Minibinder replacements against a Pseudonocardiaceae subtilisin inhibitor-like protein

Target sequence: MPMFAATSLAACAAAALCTGPAVTPESSILLSLTDSRGETRSVQLMCDPTLGNHPQADSACSALEQVDGDFTRLPVKDQTCTMIHSPVRASAQGHWRGSPVEFTTEYPNRCLADAHSNSVFAF

Starting binder, 81 residues: SQEELEKEAEELVEEILNGFPVEVGDMVLYFDPEKGKLMPEPGEEKKYAEYLKKYENMSLKDIRKELKDLALKQLEDEANN

Predicted starting complex, target first:
């Protein structure tokens, strides 16, 4: 039994060893939506590994990975939205693979925020 | 209440059929009553022709049902804020 079983199994066999080294995600971004009443909702999205409290974190990380963290290049989802006027202001602040991210925009409603951000702003 | 959301959804469907816009992907569509279907702005038809293929053969009944389901979901999401 060479050392491969001791190193990998020992790291996960004891709860203390699995919690010892902190995992530092390569990317961490605070995403916010502010509605027309000024109420703000925020989630922390962390990628590589996927962490945080975004309700679709894996999908959001995948979408951003496709565009190397460039929020202006997020693909538009094939989703149908009415144009009801319920504006939300979206922002992203943090870093993507060490590079600073600062993005803000306004969407006419939450359905369009979801569709035009490929669900990155769907929270 | 669910009844209020259903009524609002029905009203929104009627507004869309009267010309209130919808967006699919990155294109804006308006209901054309002469053709009985959602169409892009005049002059944009060729630009979005391939994307519009999936809506090309929808009946008015199918359009109403899809719009109502959409409107209801959107109104529910807005109400849950």
């Amino acid at each position: 039994m060479p050392m491969f079983a001791a190193t990998s199994l020992a790291a996960c066999a004891a709860a203390a060893l699995c919690t010892g080294p902190a995992v530092t995600p390569e990317s961490s971004i605070l995403l916010s939506l502010t509605d027309s009443r000024g109420e703000t909702r925020s989630v922390q999205l962390m990628c590589d590994p996927t962490l945080g409290n975004h309700p679709q974190a894996d999908s959001a990380c995948s979408a951003l990975e496709q565009v190397d963290g460039d929020f202006t290049r997020l693909p538009v989802k094939d989703q149908t939205c009415t144009m009801i006027h319920s504006p939300v202001r979206a922002s992203a602040q943090g870093h993507w693979r060490g590079s600073p991210v600062e993005f803000t925009t306004e969407y006419p409603n939450r359905c369009l925020a979801d569709a035009h951000s490929n669900s990155v702003f769907a929270f | 209440s669910q009844e209020e959301l259903e009524k609002e959804a029905e009203e929104l469907v009627e507004e869309i059929l009267n010309g209130f816009p919808v967006e699919v992907g990155d294109m804006v569509l308006y209901f054309d009553p002469e053709k009985g279907k959602l169409m892009p702005e005049p002059g944009e038809e060729k630009k979005y022709a391939e994307y519009l293929k999936k809506y090309e053969n929808m009946s008015l009944k199918d359009i109403r049902k899809e719009l109502k389901d959409l409107a209801l979901k959107q109104l529910e999401d807005e109400a849950n804020n």

The site on this subtilisin inhibitor-like protein is mainly a loop, target V76 through S86, beside a helix bearing target R110, C111, L112 and H116. Target R41 contributes from a strand. All structures and binding effects here are model predictions, and experiments might show otherwise.

Each mutant is built on, and compared with, the best design so far, called the parent. Residues belong to the binder unless marked as the target's.

1. My read on P21S is a probable loss in predicted affinity. In the parent, this loop proline rests against target M83; with serine, the model finds no reliable binding mode. Proline's nonpolar ring and restricted backbone may both help seat the strand that follows.

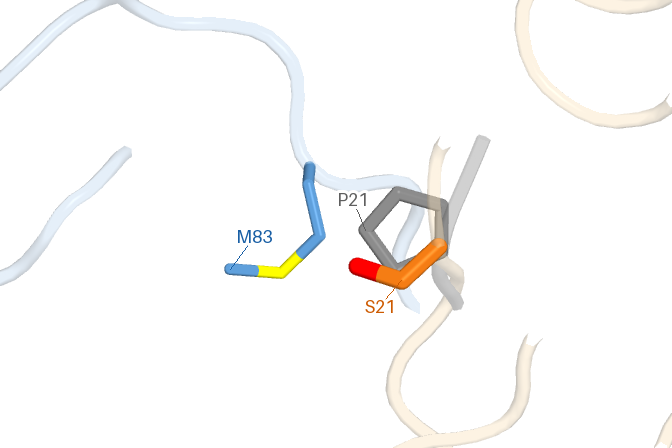
P21S beside target M83, with the old side chain gray, the new one orange and target residues blue. Dashes in these pictures mark polar contacts in a single prediction; some don't hold up in repeat predictions, and the text doesn't count them.

2. Following V22I, the binder is predicted to bind more strongly. Valine in strand 1 only grazes target T80, C81 and M83, whereas isoleucine packs against target T82, plausibly through its extra carbon. Elsewhere, N81 adds contacts with target R41 and R110, and L70 leaves target C81. This mutant becomes the parent.

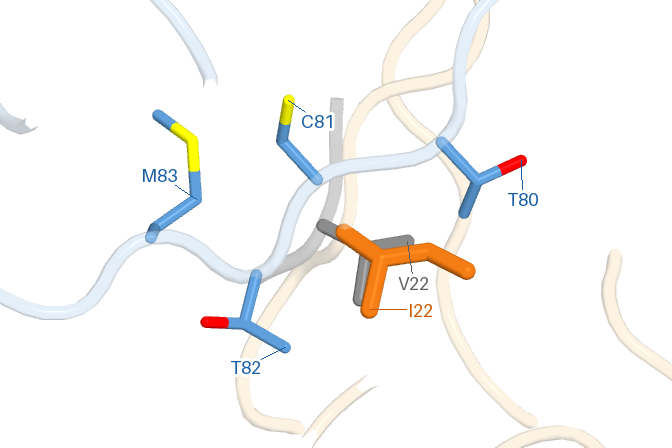
V22I with target T80, C81, T82 and M83.

3. Scoring of A71N+E78L places its predicted binding far below the parent's. Both positions lie in helix 3, where A71 skims target T82 and E78 hydrogen-bonds to target S86 and the target R110 backbone. The mutant cannot be placed reliably. Leucine cannot supply those bonds, but the larger asparagine may also contribute.

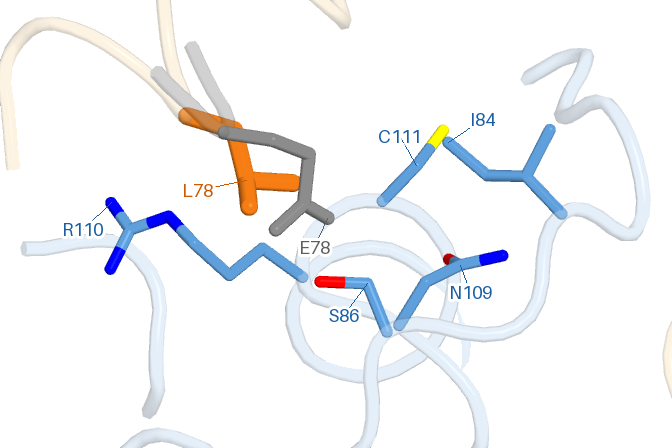
E78L laid onto the parent's pose, near target I84, S86 and R110.

4. D26E probably makes no real difference to predicted affinity. Either acidic side chain lies against target V76 from this loop position, so the added length seems to offer nothing. D26 stays.

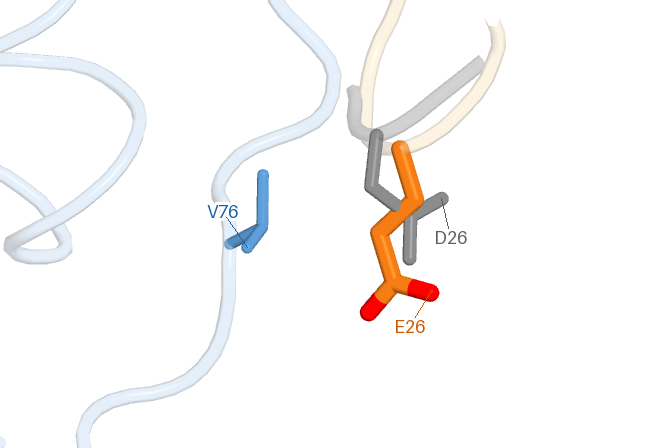
D26E beside target V76.

5. Following E23V, modelled binding is much stronger. This strand 1 residue keeps its backbone hydrogen bond to target C81 and its packing on target L112, while trading its contacts with target H116 for packing on target M83. Valine favors strands and likely suits these nonpolar neighbors better than a carboxylate. The G25 backbone now bonds to target H116, and E78 reaches target I84. The parent becomes V22I+E23V.

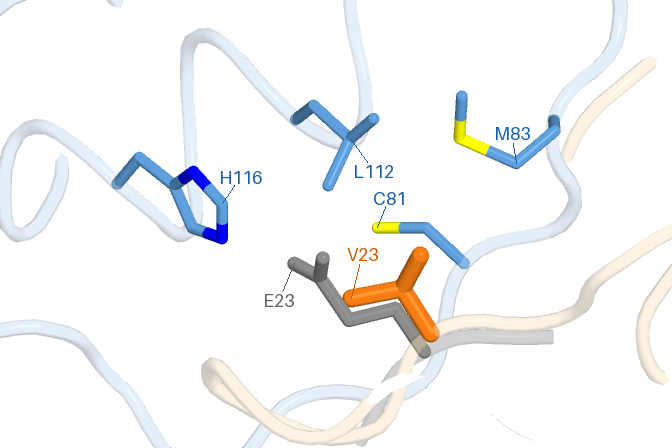
E23V among target C81, M83, L112 and H116.

6. The model places L12A+D26S level with the parent. In helix 1, alanine keeps leucine's contact with target I84 but loses target T82, while loop position 26 remains marginal to the interface. L75 gains packing on target I84 as P21, Q74 and E78 each lose some. The pair appears tolerated but is not carried forward.

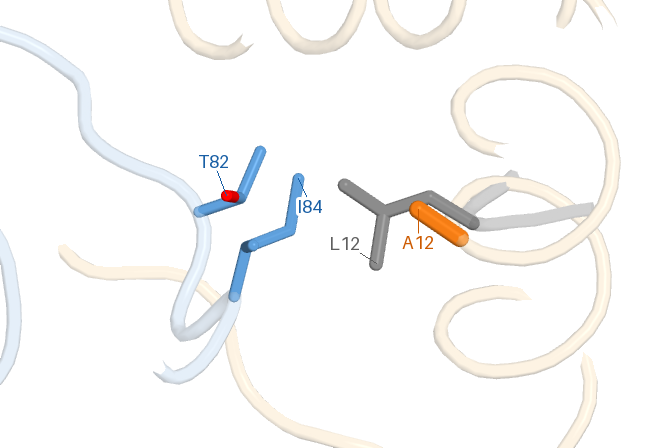
L12A near target T82 and I84.

7. I read L12Y+V23A as a probable loss in predicted affinity. Tyrosine retains only target I84, as alanine did at position 12. A23 preserves the backbone bond to target C81 but no longer reaches target M83 or L112. That missing nonpolar contact is a plausible cause, though neither replacement is tested alone.

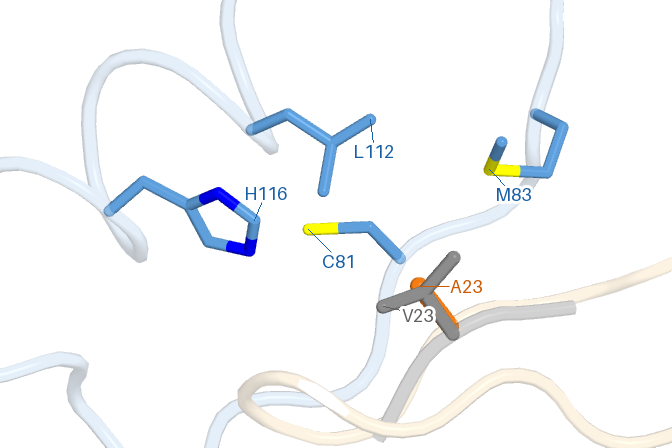
V23A with target C81, M83, L112 and H116.

8. Following G25M+L70Y, the binder is expected to bind far more weakly. The parent's G25 loop backbone hydrogen-bonds to target Q79 and H116, and L70 in helix 3 covers target T80 and T82. The mutant has no dependable docked structure. Added bulk at either position could crowd the target loop.

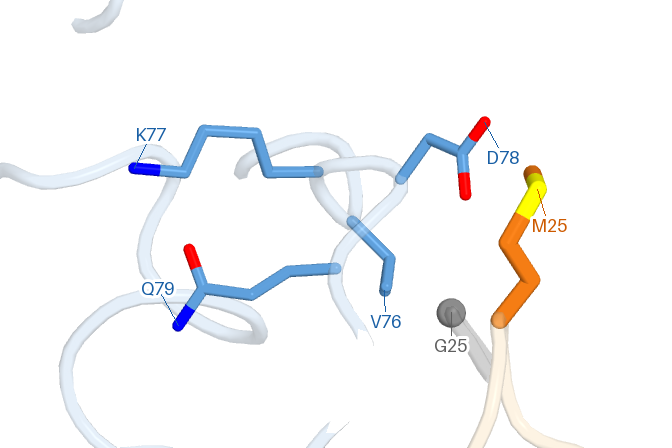
G25M beside target V76, K77, D78 and Q79.

9. Scoring puts G25W+Q74T far below the parent in predicted binding. Besides altering G25, it replaces the helix 3 glutamine that hydrogen-bonds to target T82 and packs against target T82, I84 and C111. The resulting pose is uncertain. Tryptophan may not fit where glycine does, and threonine may lack reach, but their effects cannot be separated.

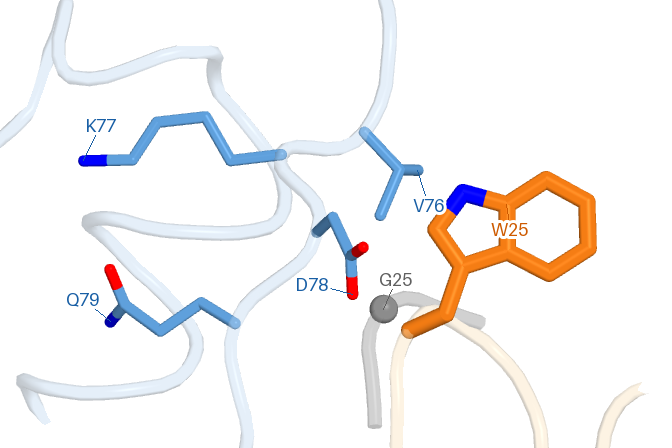
G25W alongside target V76 through Q79.

10. My read on Q74N is a large loss in predicted affinity. Asparagine still hydrogen-bonds to the backbone and side chain of target T82 and still meets target C111, but loses target I84. E78 also leaves target I84 as L75 gains it, and I22 leaves target T80. A shorter amide may keep its bonds at a cost to the surrounding fit, although these modest changes do not fully explain so large a drop.

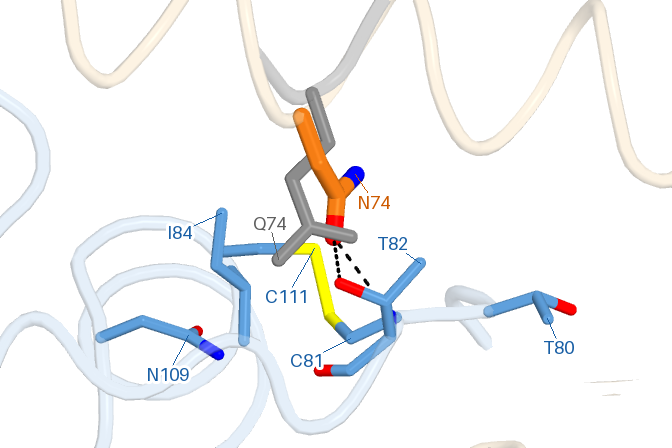
Q74N with target T80, T82, I84 and C111.

11. With P21W, computed binding is much weaker. Proline's contact with target M83 gives way to a complex the model cannot settle. Since small, polar serine also loses ground, proline's shape and rigidity seem more important here than hydrophobicity alone.

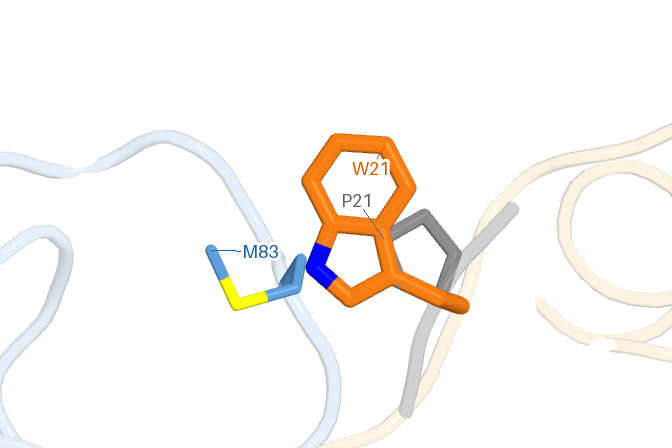
P21W next to target M83.

12. The prediction for P21M+Q74F falls far below the parent. P21 had touched target M83 and Q74 had bonded to target T82; no trustworthy arrangement emerges without them. Methionine lacks proline's constraint, and phenylalanine lacks the amide. Each position is sensitive on its own, so either could be responsible.

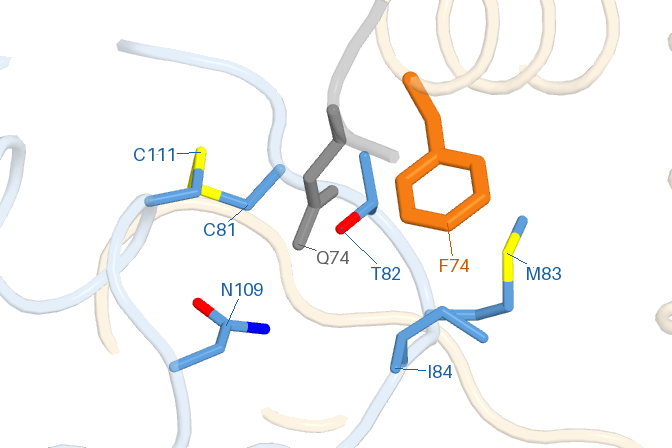
Q74F near target T82, M83, I84 and C111.

13. I read P21A+I22R as a large drop in expected affinity. In the parent these neighbors contact target M83 and T80, respectively, while the mutant's placement is unresolved. The result fits the other proline replacements, but a long, charged arginine in the strand could also be costly.

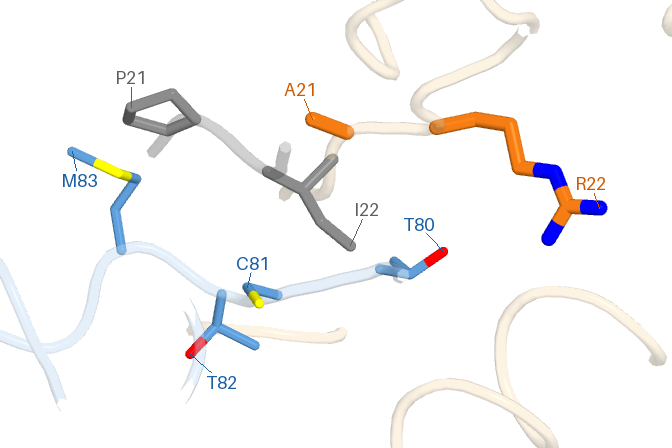
P21A+I22R laid onto the parent's pose, with target T80 through M83.

14. Following Y51L, the binder is predicted to bind about as strongly as before. Tyrosine and leucine in helix 2 each only brush target D78, so there seems little to lose. I22 slips off target T80 without evident cost. The parent is unchanged.

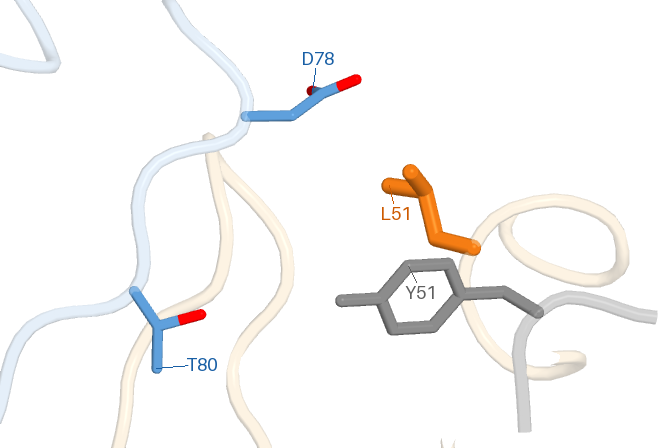
Y51L near target D78 and T80.

15. Scoring leaves N81Q level with the parent in modelled binding. The terminal residue exchanges a backbone hydrogen bond to target R41 for side-chain bonds to target R41 and R110, still resting on the latter. Polar bonds at a chain end may gain little over bonds to water. N81 stays.

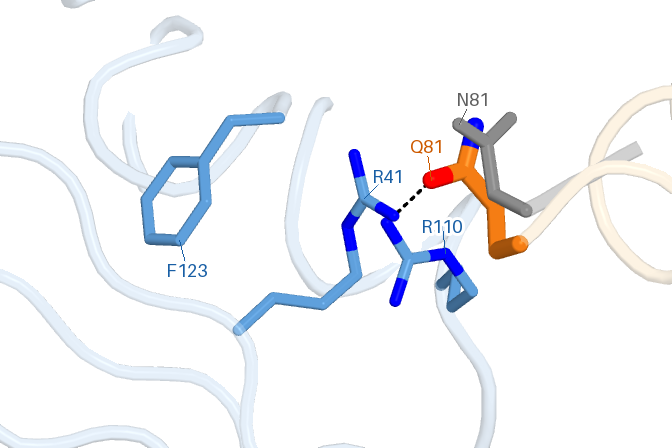
N81Q with target R41, R110 and F123.

16. My read on F20Q+Y51K is a probable gain in predicted affinity. Glutamine maintains phenylalanine's loop contact with target M83, and lysine forms a salt bridge with target D78, which tyrosine hardly reached. L75 picks up target I84, while P21, I22 and E78 lose some packing. The charge pairing is an attractive explanation, but neither replacement is isolated. Both join the parent.

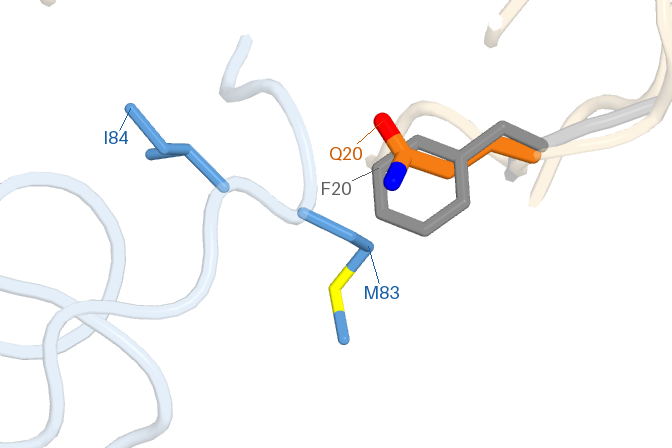
F20Q beside target M83 and I84.

17. Following I22L+Q74S, predicted binding is weaker. Leucine packs against target T80 and T82, which isoleucine only skims in this parent. Serine, however, holds no lasting target contact, giving up glutamine's bonds to target T82 and its packing on target I84 and C111. That loss looks the likelier cause.

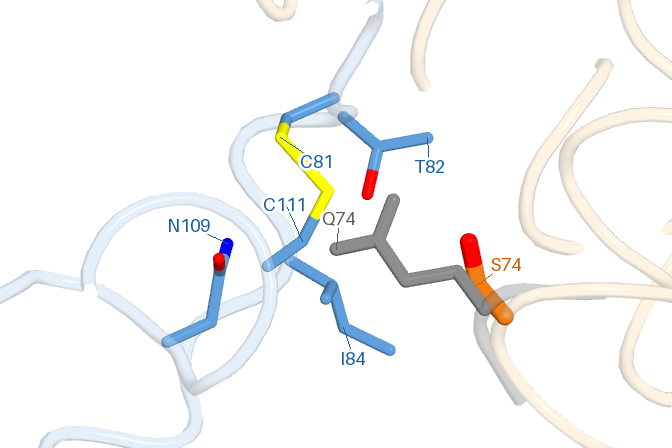
Q74S with target T82, I84 and C111.

18. The model ranks V24D level with the parent. Valine's strand 1 contact with target T80 disappears, and aspartate sits near the likewise negative target D78. E78 replaces L75 against target I84. The contacts do not explain why the apparent repulsion goes unpenalized. V24 stays.

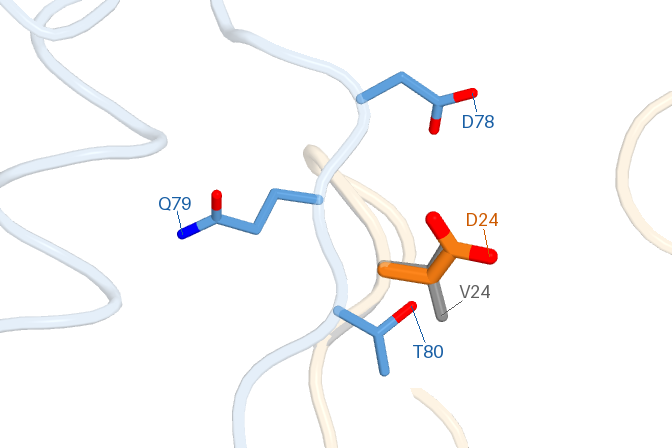
V24D near target D78, Q79 and T80.

19. I22L alone probably makes no real difference to predicted affinity. Leucine turns glancing contacts with target T80 and T82 into packing, and P21 regains target M83, while L70 loses target C81. This points to Q74S as the source of the loss in mutant 17. I22 stays.

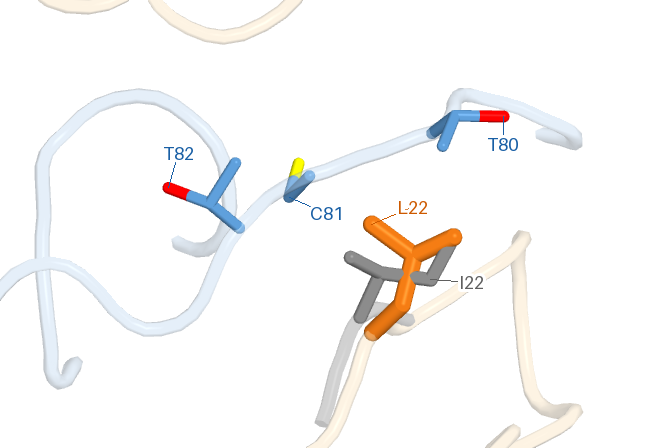
I22L with target T80, C81 and T82.

The best design overall is mutant 16, carrying F20Q+V22I+E23V+Y51K. Its interface is confidently modelled, and its predicted binding is far better than the start's.

Final sequence: SQEELEKEAEELVEEILNGQPIVVGDMVLYFDPEKGKLMPEPGEEKKYAEKLKKYENMSLKDIRKELKDLALKQLEDEANN

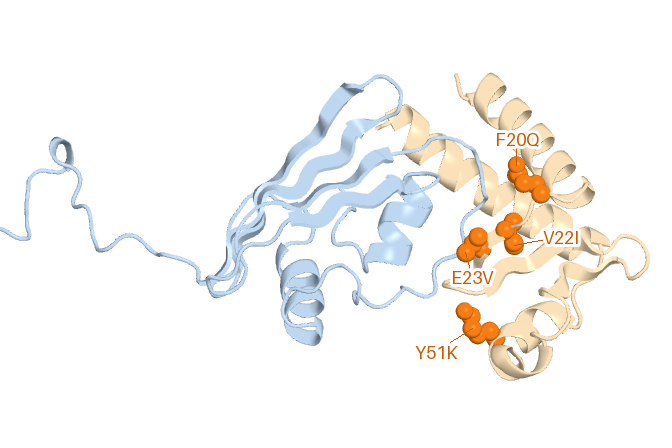
The whole final complex, with the target pale blue, the binder pale orange and side chains that differ from the start as orange spheres.

The predictions favor a binder whose backbone pairs with the target loop, through position 23 to target C81 and G25 to target Q79. Along that stretch they prefer proline at 21, isoleucine or leucine at 22, and nonpolar valine at 23 against target M83 and L112. From helix 3 they favor glutamine at 74, with its full reach and its amide bonded to target T82.

Support is less direct for glycine at 25, leucine at 70, glutamate at 78 near target S86 and R110, and lysine at 51 opposite target D78 together with glutamine at 20, because it comes from paired replacements. Positions 12, 24, 26 and 81 show some latitude. To preserve predicted affinity, avoid replacing P21 or shortening Q74, keep glutamate out of position 23, and be wary of alanine at 23, arginine at 22, added bulk at 25 or 70, and a nonpolar side chain at 78.